# Shaping a nanobody interface on a Trp repressor family protein

The target is a Bacillaceae protein of the Trp operon repressor family, possibly a single domain of it. The binding site is mostly helical, with short loops between the helices, and mixes charged side chains with a few nonpolar ones.

Target sequence: MMCCTKNKSFFEFSSEWGIYVDKKQANREQLFQAVLSLQTLEECIDFLTDLCTVQELAALEQRMEVARLLMNGHTYEMIEAETNARSTTISRVRKCLAKEQSGFQLAFDRLQKAERSQAH

The binder is a 121-residue nanobody, with this starting sequence: QVQLQESGGGLVQPGGSLRLSCAASGRTISRYIVSWFRQAPGKEREFVATAFPADGEIFYADSVQGRFTVSRDNAKNTVYLQMNSLKPEDTAVYYCAIWGFFPGSSSTRYWGQGTQVTVSS

Computed backbone of the complex, before any changes:
């Protein structure tokens, strides 16, 4: 669980940090540490549905689906039709996928590997 | 199973041109995202260009925009990187890669072996 990390715990980071920390950076780290602490699908659903409005969560889901369709070789037109995503959303996801270590590619690679393990 | 083989690298003077080829075998690559990356000694691998299959949109790194052009020849199952106005900082090993969901594979990416480009006077 924590065996490969030497990062400070959430409480150590937030309470023992005696230097100026950018408030936006500290807030960002708190959010990502909370996400990292989630261990089950139910916990992720509970946290994200509390954190997000219905519309915000739908937008996240849409971006994920756009990425999946782009990796499947779908055209811009087909993606618009299937997801109702705006052109700026599709373009932004394309730009993310163009880089070497996109978070989308990392996630899909892990999901595909997990899916194969469960299938057998 | 996809095998990618880059070719066309070599030594060239500043201001010169080279055309790299990435030939694929084992699978047709016309429907997959294809990228070029490069790695100079002692540096991290960096993005050069990415071509999406369906719309033909191509993304370039700022450092190569206007000088490099990607094209596909689907009949030859090959992707090209035309490199013009070459500079010494373009010196690197150049790699092609494809990404997507490959039937029968758990991998979402395949890499070529790389080809050396050296720009020197």
């Amino acid at each position: 669980m924590m065996c490969c990390t030497k990062n400070k715990s959430f409480f150590e980071f937030s309470s023992e940090w005696g230097i100026y920390v950018d408030k936006k950076q500290a807030n960002r780290e708190q959010l990502f540490q909370a996400v990292l602490s989630l261990q089950t699908l139910e916990e992720c659903i509970d946290f994200l549905t509390d954190l997000c409005t219905v519309q915000e969560l739908a937008a996240l889901e849409q971006r994920m689906e756009v990425a999946r369709l782009l990796m499947n070789g779908h055209t811009y037109e087909m993606i618009e039709a299937e997801t109702n995503a705006r052109s700026t959303t599709i373009s932004r996801v394309r730009k993310c996928l163009a880089k070497e270590q996109s978070g989308f590619q990392l996630a899909f690679d892990r999901l595909q590997k997990a899916e194969r393990s469960q299938a057998h | 199973q996809v095998q990618l083989q880059e070719s066309g690298g070599g030594l060239v003077q500043p201001g010169g041109s080279l055309r790299l080829s990435c030939a694929a075998s084992g699978r047709t690559i016309s429907r997959y995202i294809v990228s070029w990356f490069r790695q100079a000694p002692g540096k991290e691998r960096e993005f050069v260009a990415t071509a999406f299959p369906a719309d033909g949109e191509i993304f370039y790194a700022d450092s190569v925009q206007g000088r490099f052009t990607v094209s596909r020849d689907n009949a030859k199952n090959t992707v090209y990187l035309q490199m013009n106005s070459l500079k010494p900082e373009d010196t690197a090993v150049y790699y092609c890669a494809i990404w997507g969901f490959f039937p029968g594979s758990s991998s979402t990416r395949y890499w070529g072996q790389g080809t050396q480009v050296t720009v020197s006077s």

Residues are numbered sequentially along each chain, not by an antibody scheme. All structures and binding outcomes here are in silico predictions rather than measurements. Each design makes substitutions in the binder and is compared with the parent sequence, the best one so far.

## CDR2 and CDR3 around target M71

P53L is flagged as a large predicted affinity gain. In CDR2, the proline only grazes target G73, and the leucine has no steady contact at all. However, binder A54 now packs on G73, and binder F101 forms a backbone-to-backbone hydrogen bond with target M71. Removing the rigid proline may let the loops settle better. L53 enters the parent sequence.

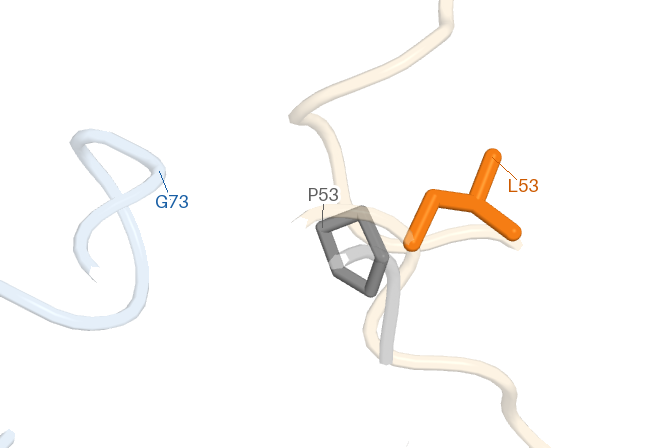
P53L near target G73, with the old side chain gray, the new one orange and target residues blue. Dashes in these pictures mark polar contacts in a single prediction; the discussion ignores those that don't recur across predictions.

With T108I, the binder is predicted to bind less readily. This CDR3 threonine hydrogen-bonds to target D109 through both side chain and backbone. Isoleucine loses both bonds and trades packing on target Q112 for Q105, while binder S106 leaves target K113. A hydroxyl probably suits the acidic neighbor better than a hydrocarbon does. T108 stays.

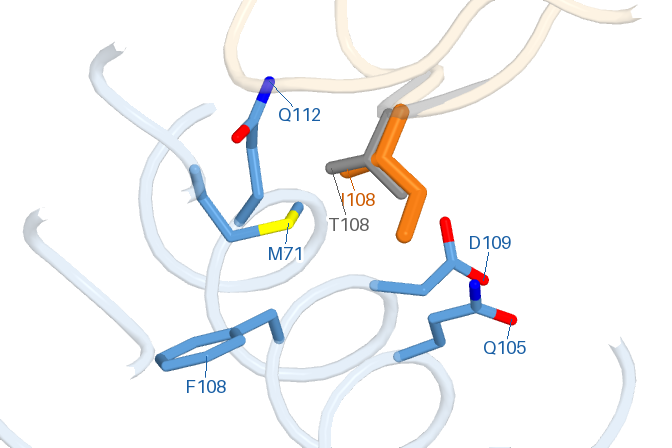
T108I with target M71, Q105, F108, D109 and Q112.

With F101I and S106P in place, modelled binding is weaker than for the parent sequence. The CDR3 phenylalanine lies against target R68, M71, N72 and F108, whereas the smaller isoleucine reaches only M71. Proline gives up the serine's packing on target K113 and R116, and binder W111 loses target E100. Either substitution could be responsible, and neither is kept.

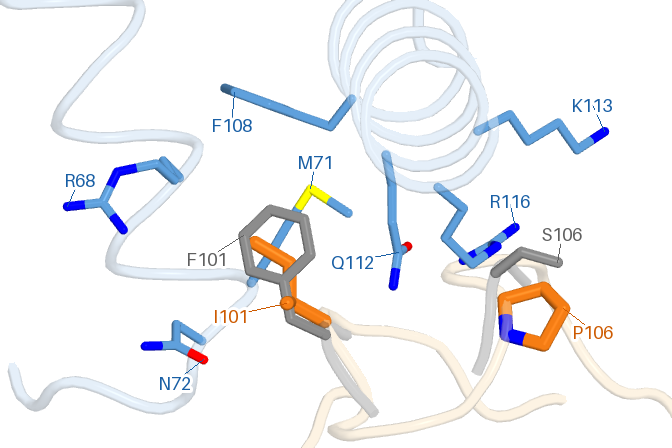
F101I and S106P with target R68, M71, N72, F108, Q112, K113 and R116.

## The surface from target R94 to Q105

Introduce F59L and G104S, and the prediction is an improvement in binding. In CDR2, leucine keeps the phenylalanine's packing on target R94 and K95 but not A98. In CDR3, serine loses the glycine's backbone hydrogen bond to target R116, and binder T50 also loses its bond to the A98 backbone. These losses do not explain the gain. Both substitutions carry forward.

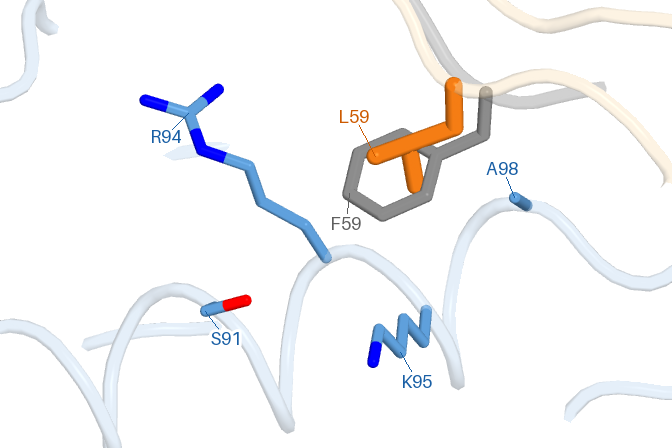
F59L with target S91, R94, K95 and A98.

For S35L with W99N, the model expects binding to fall sharply. Binder S35 in CDR1 has no steady target contact, while W99 in CDR3 packs on target Q105. The variant cannot be placed reliably, so its contacts are unknown. Losing the large ring or crowding the nanobody with leucine could each do harm. The parent sequence stands.

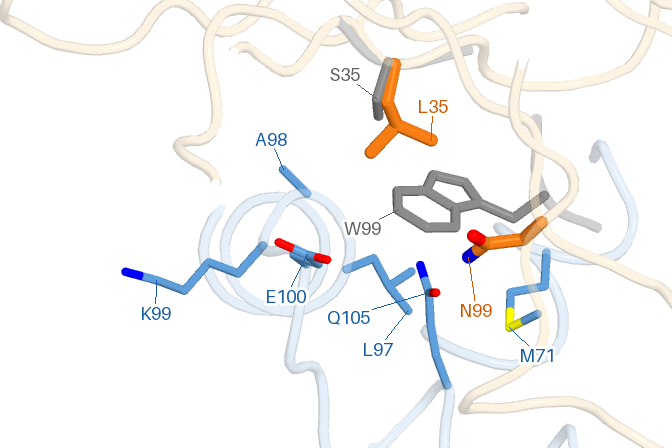
W99N and S35L laid onto the parent pose, with target M71, L97, A98, K99, E100 and Q105.

I33L with R109Y is flagged as a large predicted affinity loss. Binder I33 in CDR1 packs on target M71, and R109 in CDR3 hydrogen-bonds to target Q105 and the E100 backbone. No dependable pose emerges. Tyrosine lacks arginine's charge and multiple hydrogen-bond donors, but the altered shape at position 33 may matter too. Both are dropped.

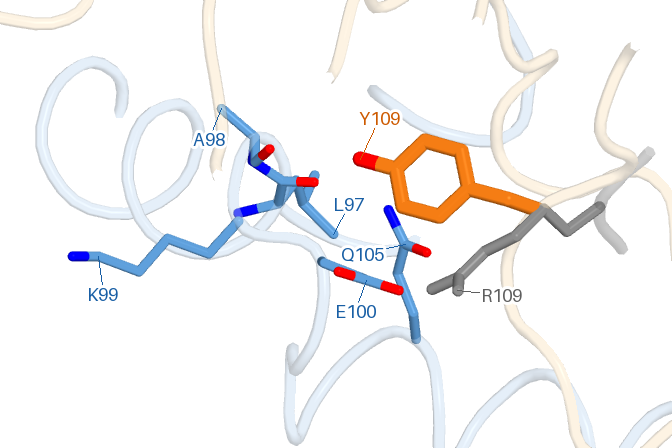
R109Y laid onto the parent pose, with target L97, A98, K99, E100 and Q105.

## CDR3 along the target helix bearing D109

Given F101D and F102V, the binder is expected to bind far less readily. Aspartate only brushes target M71 and N72, where the ring packed broadly, and valine loses F102's faint contact with target Q112 and R116. Binder S107 and R109 gain hydrogen bonds, but S105 and T108 lose theirs to target Q112 and D109. A short, charged side chain probably covers this partly nonpolar patch poorly. Neither is retained.

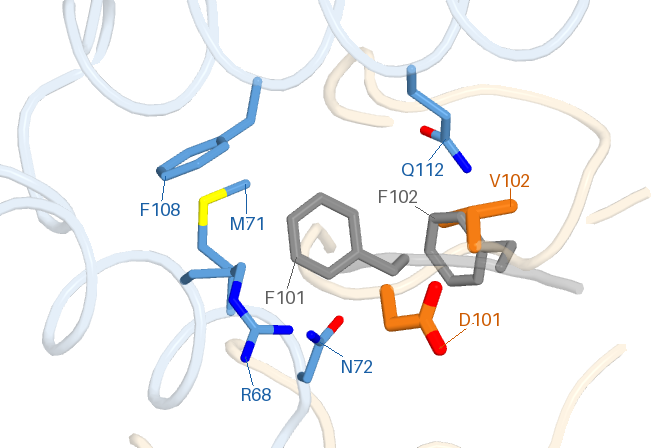
F101D and F102V with target R68, M71, N72, F108 and Q112.

With R31G and T108Y in place, predicted binding is much weaker. Glycine removes a CDR1 hydrogen bond to the target N72 backbone. Tyrosine packs on target Q105 and D109 but, like isoleucine earlier, loses the threonine's hydrogen bonds to D109. Binder S105 also loses its bond to target Q112. The cost may be shared between the substitutions, and both are discarded.

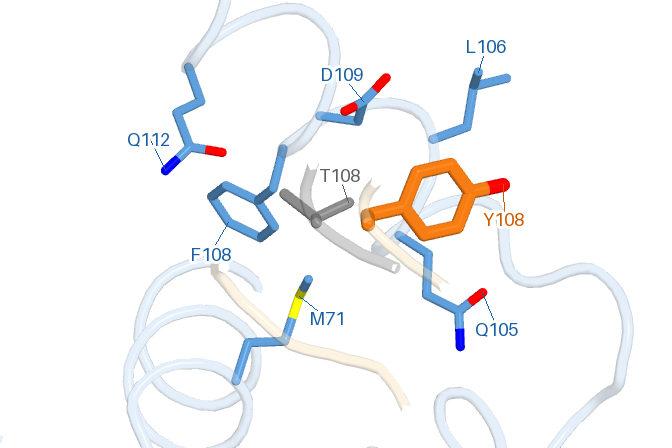
T108Y with target M71, Q105, L106, F108, D109 and Q112.

## Target R94 and the neighboring M71 patch

Introduce E57D and the model gives a decline in binding. Both CDR2 side chains pack on target R94, and the shorter aspartate even adds a salt bridge. Meanwhile, binder F52 loses its packing on target L70. The new charge pair may come at the expense of the surrounding fit. E57 stays.

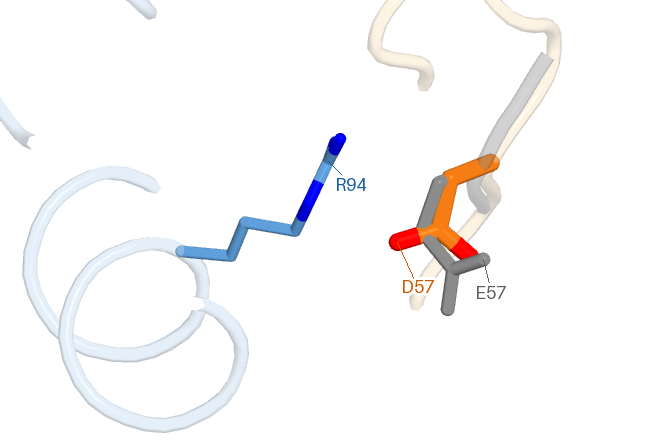
E57D beside target R94.

For I33L with W99Y, binding is expected to drop steeply. The original residues pack on target M71 and Q105, respectively, and the variant has no trustworthy pose. Although both substitutions look conservative, exact shape may matter here. Each position has now changed in two poorly predicted designs, but never alone. The parent sequence is unchanged.

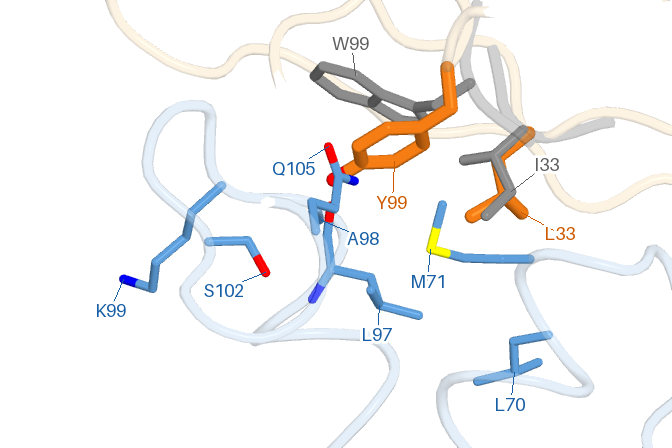
W99Y and I33L laid onto the parent pose, with target L70, M71, L97, A98, K99, S102 and Q105.

G100A with F102S is flagged as a substantial predicted loss of affinity. Alanine loses the glycine's faint contact with target M71, while serine gains a backbone hydrogen bond to target Q112. Between them, binder F101 loses its packing on target R68 and F108 and its backbone bond to M71. The flanking residues probably help position that ring, so the originals remain.

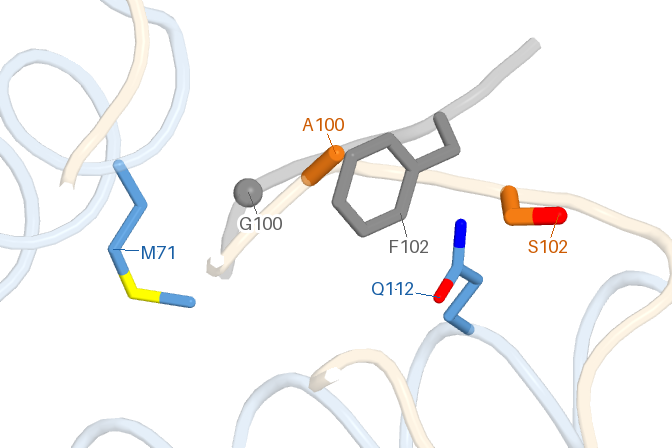
G100A and F102S with target M71 and Q112.

With D55W and S105T, the model has the binder binding far less readily. Binder D55 in CDR2 packs on target T75, hydrogen-bonds to the Y76 backbone and forms a salt bridge with R94. The backbone of binder S105 bonds to target Q112 and R116. The variant's placement is uncertain, but bulky, neutral tryptophan cannot supply that salt bridge. Neither substitution carries forward.

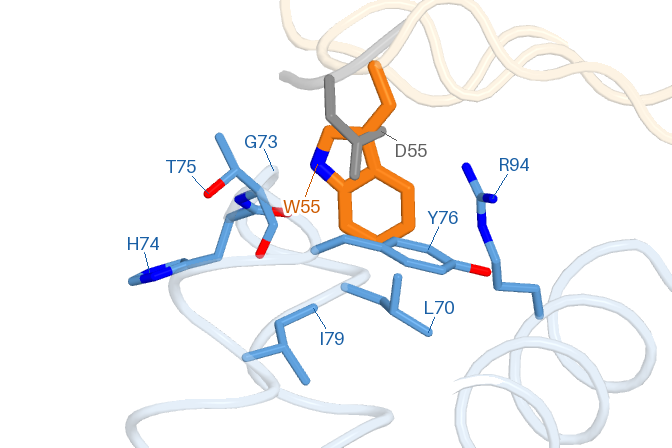
D55W with target L70, G73, H74, T75, Y76, I79 and R94.

## The target surface between N72 and R116

With F101Y and S107Y in place, modelled binding is stronger than for the parent sequence. Y101 keeps the backbone bond to target M71 and the packing on N72, but exchanges its other packing for Q112 and a hydrogen bond to R116.

Where binder S107 made only glancing contact, Y107 packs on target M71, F108, D109 and Q112. It also hydrogen-bonds to N72 and, through its backbone, to Q105 and D109. Binder P103 and S106 gain hydrogen bonds as S105 and T108 lose some. The two rings seem to share a surface that suits both their flat faces and their hydroxyls, though their separate contributions are unknown. Both join the parent sequence.

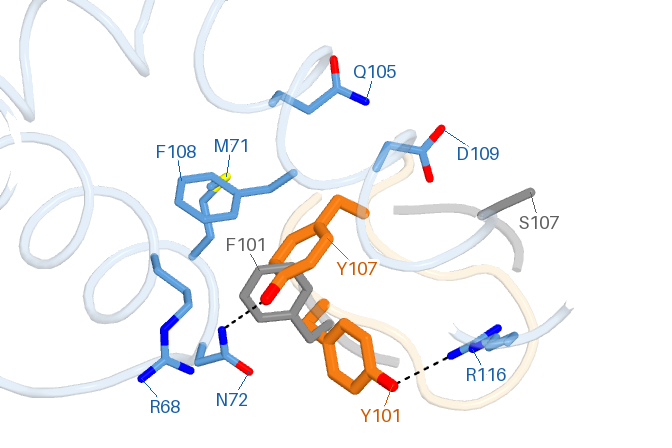
F101Y and S107Y with target R68, M71, N72, Q105, F108, D109 and R116.

Introduce F52L and Y101R, and the prediction is a steep decline in binding. Binder F52 packs on target R94 and L97, while Y101 spans target N72, Q112 and R116. The model finds no convincing pose. Two rings are gone, and the new arginine could be repelled by target R116. The pair is set aside.

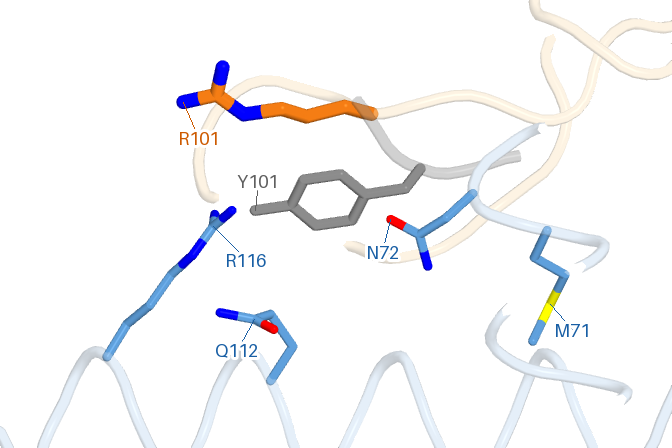
Y101R laid onto the parent pose, with target M71, N72, Q112 and R116.

## CDR2 beside the target loop at T75

For D55R, the model expects binding to fall a long way. Arginine merely packs on target Y76, losing the aspartate's T75 contact, Y76 backbone hydrogen bond and R94 salt bridge. Binder E57 picks up a salt bridge to R94, apparently without compensating. Together with the tryptophan variant, this suggests a need for a small, acidic side chain. D55 stays.

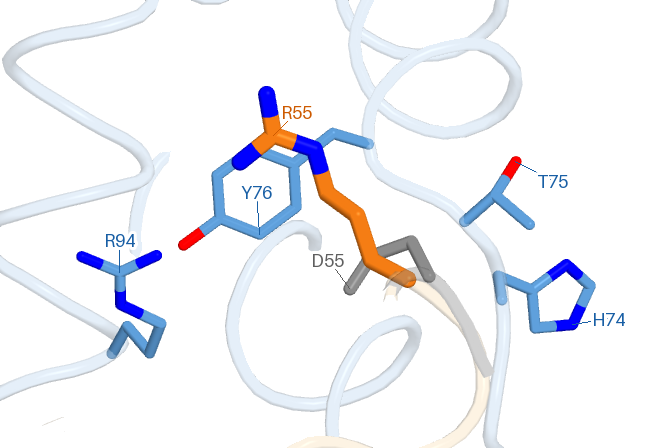
D55R with target H74, T75, Y76 and R94.

A54V with S105G is flagged as a predicted affinity loss. Valine adds target T75 to the alanine's packing on G73. Glycine gains a backbone hydrogen bond to target R116, which the serine only skimmed, and binder R109 gains one to the target L97 backbone. Yet binder Y101 and P103 both lose their bonds to R116, and S106 leaves target K113. Those losses may outweigh the gains, and neither substitution is kept.

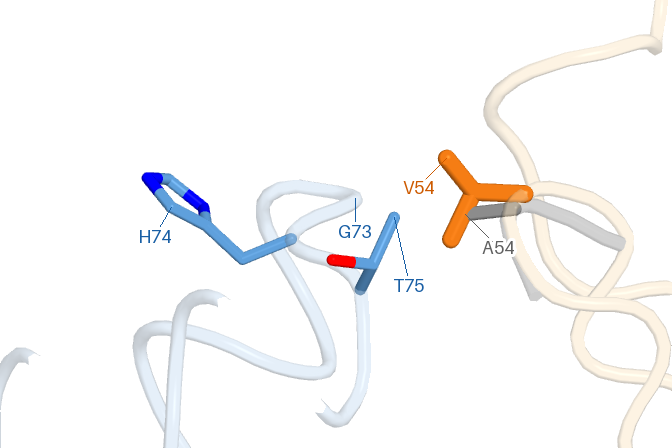
A54V with target G73, H74 and T75.

## What the target favors

The best design carries P53L, F59L, G104S, F101Y and S107Y. It has a confidently modelled interface and is predicted to bind far better than the starting nanobody.

Its sequence: QVQLQESGGGLVQPGGSLRLSCAASGRTISRYIVSWFRQAPGKEREFVATAFLADGEILYADSVQGRFTVSRDNAKNTVYLQMNSLKPEDTAVYYCAIWGYFPSSSYTRYWGQGTQVTVSS

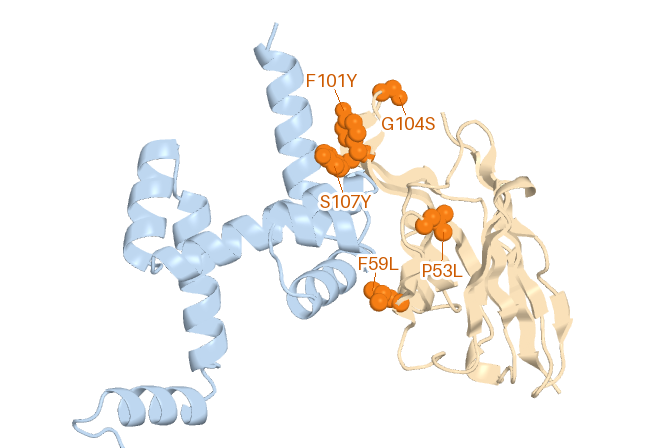
The whole complex, with the target pale blue, the binder pale orange and side chains that differ from the start as orange spheres.

In CDR2, the predictions favor leucine over proline at binder position 53 and aspartate at 55, facing target R94. Binder F52, E57 and L59 pack around that same arginine. In CDR3, they favor the tyrosine pair at 101 and 107, covering the target from M71 and N72 to R116. Threonine is preferred at 108, at least beside S107.

Binder F37, R45, R109 and W111 surround target E100, with R45 supplying a salt bridge, while F47 and T50 rest on target A98. Binder I33, W99, G100, F102 and R109 are best left alone, although they were changed only in pairs.

The predictions argue against a bulky or positive residue at binder position 55, a shorter acid at 57, and removing the ring at 101. They also discourage adding a local contact at the cost of those that neighboring residues already make.